# Shaping a minibinder against a Methylobacillus PEP-CTERM protein

The target is a PEP-CTERM protein-sorting domain-containing protein from Methylobacillus.

Target sequence: MMKHFVIKWLVGAMMLVMMTAANAATKVDEVGYLYADSSLPSDAVFSLSLDAGLYELSLLDYEFPAAFVDGSFGINVFSGATLISTFYGSGTYLLPELTTGSYLFSVFGDANNGVGVGSFGFTVSLVPEADTWALLCVGIGLLVAYTSRRRTPAISDKG

Starting binder, 64 residues: DKEESQKKRMLKAKLKAMQKMQKELEKLAKKGNKKKVQKRKQKFQIMQQMFQQQMQQMQQQQAA

Predicted complex (target, then binder):
Amino acid sequence: MMKHFVIKWLVGAMMLVMMTAANAATKVDEVGYLYADSSLPSDAVFSLSLDAGLYELSLLDYEFPAAFVDGSFGINVFSGATLISTFYGSGTYLLPELTTGSYLFSVFGDANNGVGVGSFGFTVSLVPEADTWALLCVGIGLLVAYTSRRRTPAISDKG
Amino acid sequence: DKEESQKKRMLKAKLKAMQKMQKELEKLAKKGNKKKVQKRKQKFQIMQQMFQQQMQQMQQQQAA
């Protein structure tokens, strides 16, 4: 009785710690603009220092003052001189797993939209690992229980 | 309620984009580059007029 109660508290506390650690993940918001006239200096290239991990990128055409030309809007992501991802259109995308370093986010789009300028924003967020760690912990726990005891040691727990 | 909150967040993002352009205009004006200032000022004025219209629409919706 007491051993199962302590184990339940430890597992719950570990999951809570893992969730809070994931919730403290890096989140970066960037806002910029692109001119149709290439002689004007757009604000569409961003250098971000990111820790190693799995990141989600959310890209949005603000359509302000007008939308970018259909099919022209997107973002390139570089590590040094190496292109690691290209995404087209407003949306949410998953980056390849990153190593710690500096990354270049280069937004592109055709602002021949009646005004000659368009605005956008993007967010780069570290993906919470809690669900992955929870699955690994469950899998490891089942494996350990199976290999450690052949008799029915498992006690039905209220979940 | 949630639709109003989303509109406010979008207006803040548009305002941030305008503030970045305004800051660049101020830098260019200090350098004395009149031609580049004028091109950007014209586009900024269009954005500013549209933003004021969107703010006015939101204020009318809040008054209802």

The site spans strands carrying V31, Y33, Y35, L60, V117 and S119, and loops carrying P41, Y62, F64, P65 and V115. The acidic D29, D37 and D43 are also part of it. The binder meets this surface with two helices.

All structures and binding changes here are computed predictions, not measurements. Each step makes swaps in the incumbent, the best design so far, and is compared with it.

## Step 1: A13K and K43F

The binder's A13, in helix 1, rests against target Y62. Its K43, in helix 2, lies along Y35, G116 and V117 and hydrogen-bonds to the V115 backbone. Together the swaps boost predicted binding, and both are carried forward.

K13 still touches Y62. F43 gives up the hydrogen bond but nestles against Y35, V115, G116 and V117. A ring plausibly suits this nonpolar patch better than a charge, though the pair's contributions are not separated.

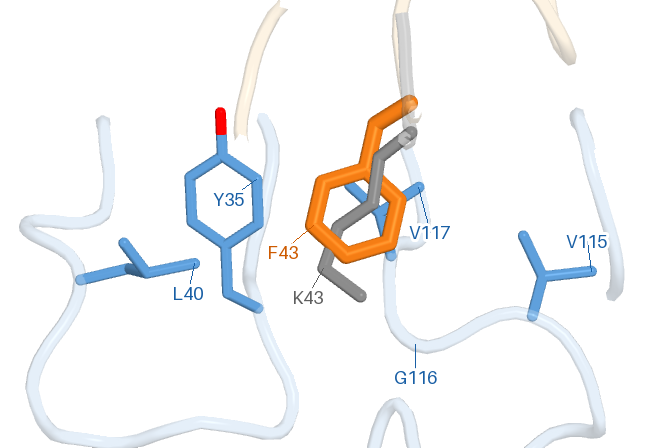
K43F beside target Y35, L40 and V115 to V117, with the old side chain gray, the new one orange and target residues blue. Each close-up shows one of several predicted models, with close polar atoms joined by dashes; the description keeps to bonds found in a majority of the models.

## Step 2: M10R

Binder M10, in helix 1, leans on target L60 and Y62. Relative to the incumbent, M10R weakens the predicted association.

R10 finds no lasting partner. Methionine probably supplies a greasy contact that arginine, which prefers water, does not replace.

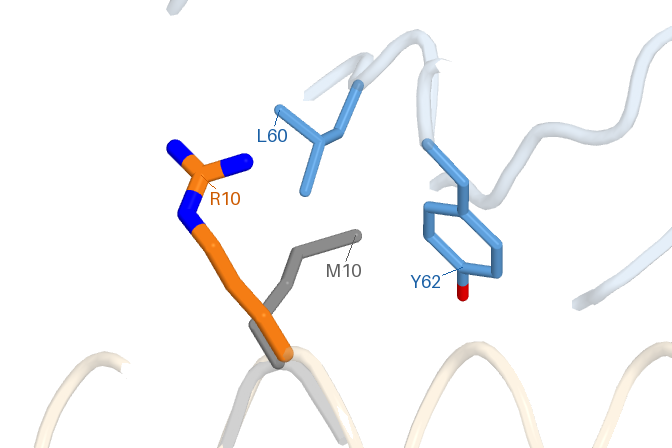
M10R with target L60 and Y62.

## Step 3: K16A and M21E

In helix 1, K16 only grazes target V31, while M21 sits against Y33 and Y35. The modeled complex suggests that the pair loosens binding.

The binder can no longer be placed reliably, so its contacts are unclear. A negative charge against the tyrosine rings is the likelier culprit, but K16A may contribute.

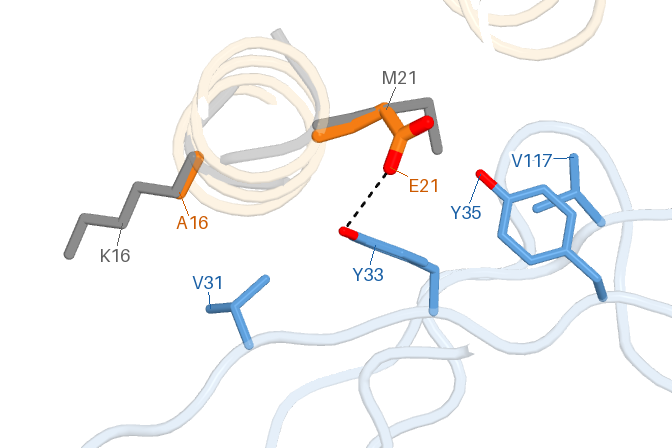
M21E and K16A with target V31, Y33, Y35 and V117.

## Step 4: R40W

Binder R40, in helix 2, touches target Y35 and P41 and hydrogen-bonds to the P41 backbone. Swapped into the incumbent, R40W impairs predicted binding.

W40 loses P41 and only brushes Y35. Its broad, rigid ring may be unable to settle where a flexible chain fits.

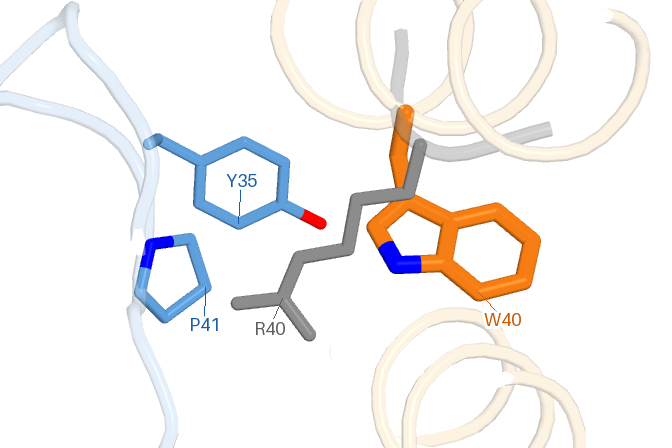
R40W with target Y35 and P41.

## Step 5: I46Q and M47F

On helix 2, I46 contacts target V115, and M47 contacts F64 and P65. The two swaps weaken the computed association.

F47 keeps both partners and reaches V117, but Q46 nearly lets go of V115. The loss could come from a polar group facing valine, a bulkier residue 47, or both.

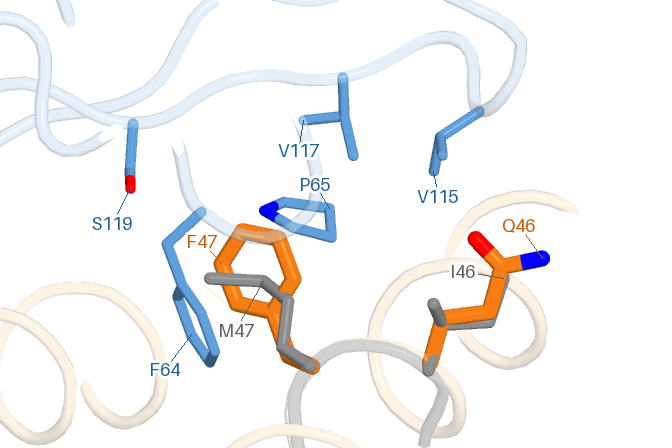
M47F and I46Q with target F64, P65, V115, V117 and S119.

## Step 6: M21E and F51Q

Binder M21 lies against target Y33 and Y35, and F51, in helix 2, against F64. Modeling suggests these swaps loosen binding greatly.

No dependable arrangement emerges. Each swap puts a polar group against an aromatic surface, which probably costs hydrophobic contact on both helices. Both variants containing M21E have fared worse, though neither tests it alone.

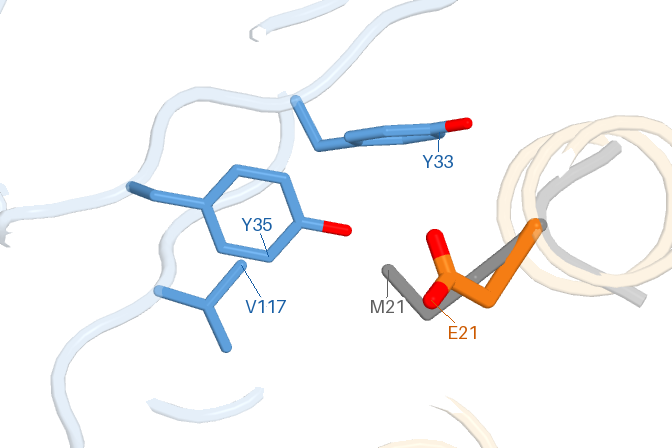
M21E laid onto the earlier design's pose, with target Y33, Y35 and V117.

## Step 7: M47A

Binder M47 covers target F64 and P65. Introduced alone, M47A impairs predicted binding.

The binder's position becomes uncertain. Alanine is presumably too short to fill the space against this loop.

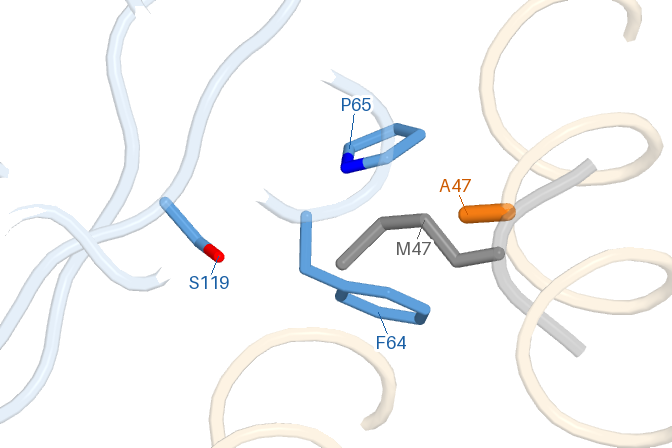
M47A with target F64, P65 and S119.

## Step 8: A17Y

Binder A17, in helix 1, touches target Y62. Relative to the incumbent, A17Y sharply weakens the predicted association.

The model finds no convincing way to seat this variant. A spot where even alanine reaches the target probably lacks room for a tyrosine ring.

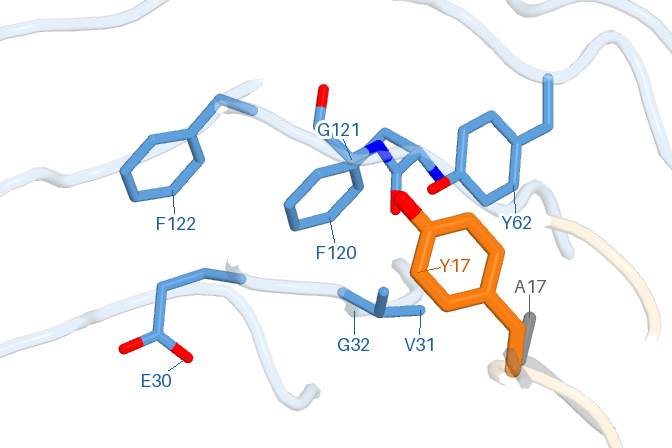
A17Y laid onto the earlier design's pose, with target E30 to G32, Y62 and F120 to F122.

## Step 9: K13G

Binder K13 rests on target Y62. The modeled complex suggests that K13G leaves binding about the same, and the incumbent keeps its lysine.

G13 only skims V31 and Y62, while the binder's K14 picks up Y62 and K16 picks up V31. Neighbors may be compensating. The lysine seems dispensable here, which hints that K43F mattered more in step 1.

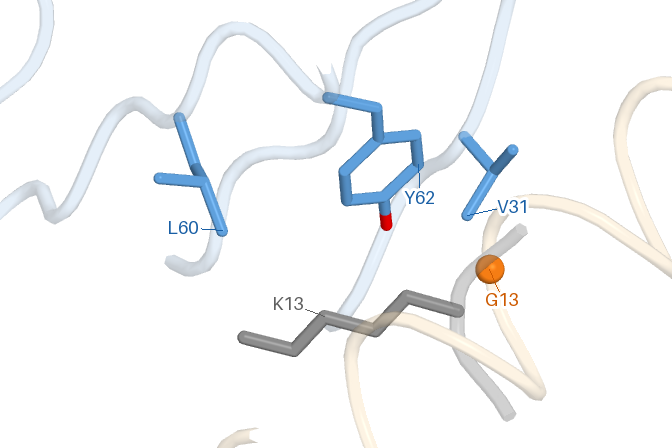
K13G with target V31, L60 and Y62.

## Step 10: M18K and K39L

M18, in helix 1, contacts target F64. K39, in helix 2, forms a salt bridge with D37 and touches L40. Together the swaps severely impair predicted binding.

There is no trustworthy complex to inspect. Lysine brings a charge to an aromatic contact, and leucine cannot pair with aspartate, so either could be responsible.

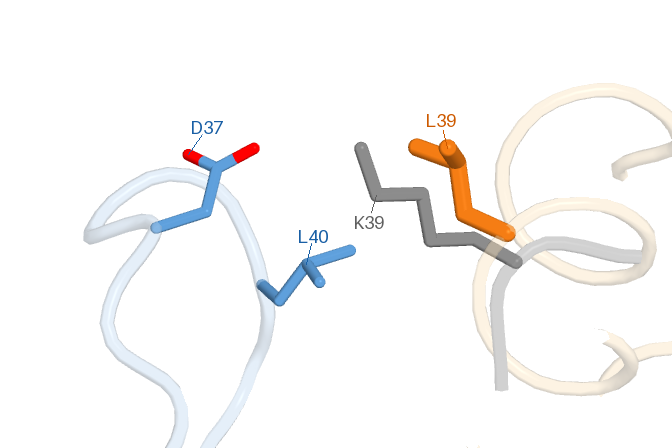
K39L with target D37 and L40.

## Step 11: A17V

The binder's A17 has target Y62 as its partner. A17V strengthens the predicted association and joins the incumbent.

V17 reaches V31, Y33 and S119 as well as Y62. Elsewhere, the binder's K13 gains a salt bridge with D29, and R40 loses its hydrogen bond to P41. Valine appears to fill a small hollow that alanine underfills and tyrosine overcrowds.

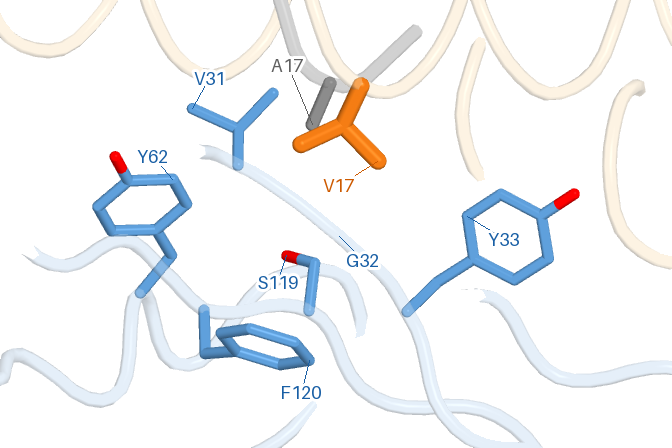
A17V with target V31, G32, Y33, Y62, S119 and F120.

## Step 12: V17E and R40W

Binder V17 sits among target V31, Y33, Y62 and S119, while R40 now touches just P41. Modeling suggests the pair loosens binding substantially.

The binding mode is left unresolved. R40W was already unfavorable alone, and burying glutamate in a mostly nonpolar hollow likely adds to the cost.

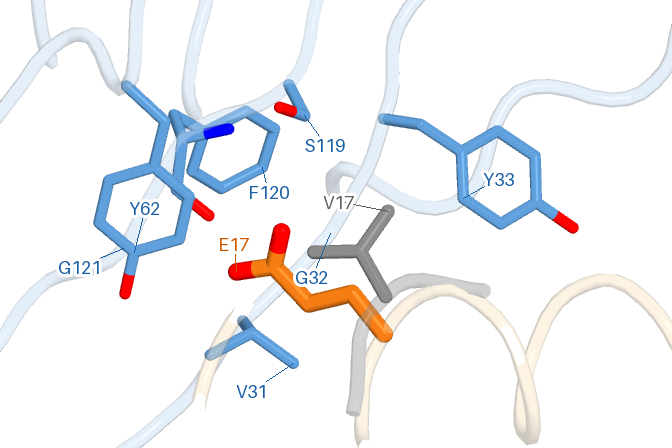
V17E laid onto the earlier design's pose, with target V31 to Y33, Y62 and S119 to G121.

## Step 13: M50Y

Binder M50, in helix 2, lies against target F64 and P65. M50Y does not appreciably alter predicted binding, so methionine stays.

Y50 keeps the same partners. This position seems to have room for a ring without profiting from it.

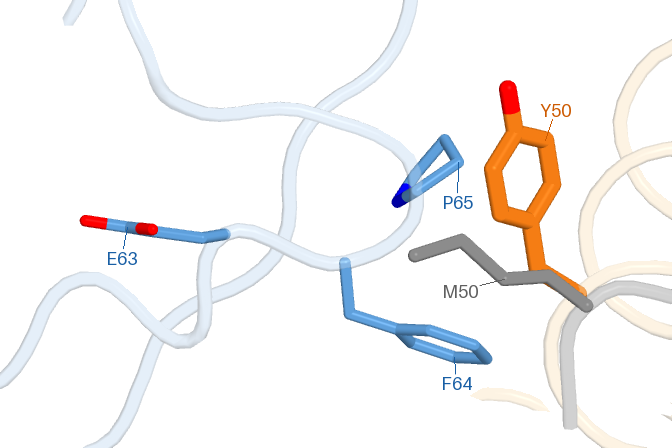
M50Y with target E63, F64 and P65.

## Step 14: M47A

M47 still contacts target F64 and P65, now in a binder carrying V17. Relative to this incumbent, M47A weakens the predicted association.

This time the contacts are readable: A47 retains F64 but loses P65. The binder's I46 reaches P65 and its E24 hydrogen-bonds to Y33, apparently without making up for the missing side chain.

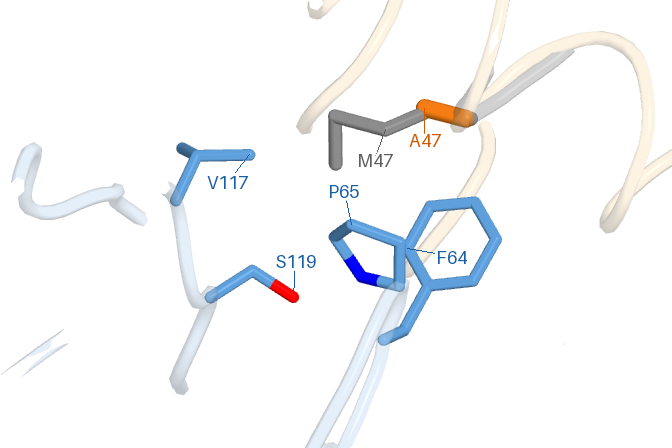
M47A with target F64, P65, V117 and S119.

## Step 15: K20R and M47Q

K20, in helix 1, touches target V31, hydrogen-bonds to its backbone and forms a salt bridge with D43. M47 lies on F64 and P65. The modeled complex suggests these swaps loosen binding markedly.

R20 preserves the lysine's interactions, and Q47 keeps both partners while adding a hydrogen bond to the F64 backbone. These contacts do not explain the drop. Burying a polar amide at 47 may be costly, but arginine cannot be ruled out.

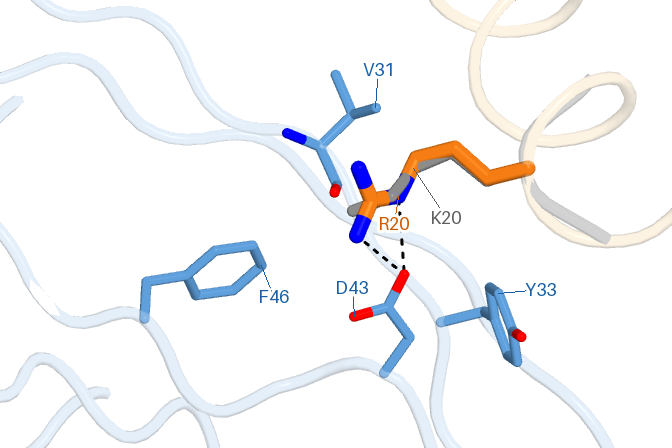
K20R with target V31, Y33, D43 and F46.

## Step 16: E26D and R40M

Binder E26, in helix 1, has no persistent contact with the target, and R40 touches P41. Swapped into the incumbent, the pair greatly boosts predicted binding, and both are kept.

D26 stays out of contact, while M40 meets both Y35 and P41. The binder's E24 and L28 also close onto P41, and K36 hydrogen-bonds to the S39 backbone. A slim, uncharged chain may let both helices settle around this loop in a way tryptophan does not. An indirect effect of E26D remains possible.

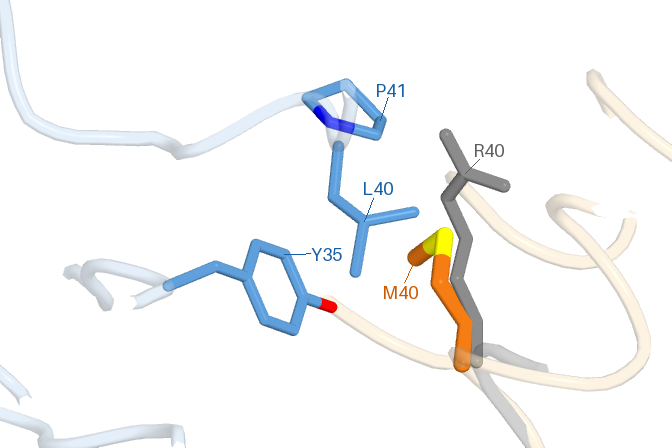
R40M with target Y35, L40 and P41.

## The resulting design

The best design comes from step 16 and carries A13K, A17V, E26D, R40M and K43F. It is predicted to bind far better than the start, with a confidently modeled interface.

Final sequence: DKEESQKKRMLKKKLKVMQKMQKELDKLAKKGNKKKVQKMKQFFQIMQQMFQQQMQQMQQQQAA

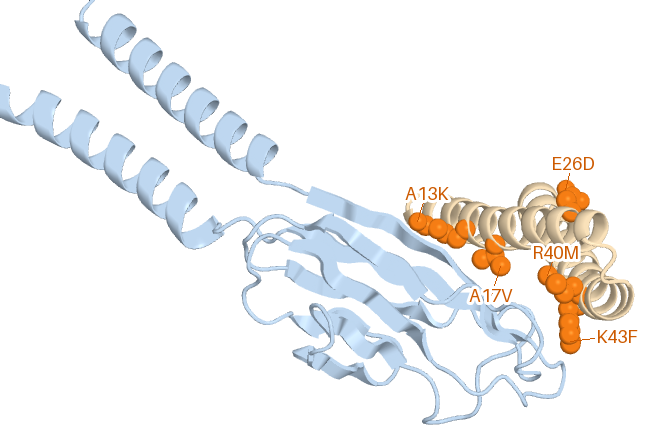
The whole final complex, with the target pale blue, the binder pale orange and side chains that differ from the start as orange spheres.

## What this target wants

The predictions favor a largely nonpolar face with side chains matched to the available space. Single swaps give the clearest guidance: valine at binder position 17, between target V31, Y33 and Y62; methionine at 10, by Y62; and methionine over alanine at 47, against F64 and P65. Position 50 accepts methionine or tyrosine, and 13 tolerated glycine before V17 arrived.

Paired swaps suggest methionine at 40, against target Y35 and P41, and phenylalanine at 43, by Y35 and V115 to V117. They also support keeping the binder's M18, M21, I46 and F51 hydrophobic, and retaining K20 and K39 opposite target D43 and D37.

The predictions disfavor large rings at 17 and 40, and charged or polar replacements along the nonpolar face. An extra modeled hydrogen bond is no guarantee of tighter predicted binding.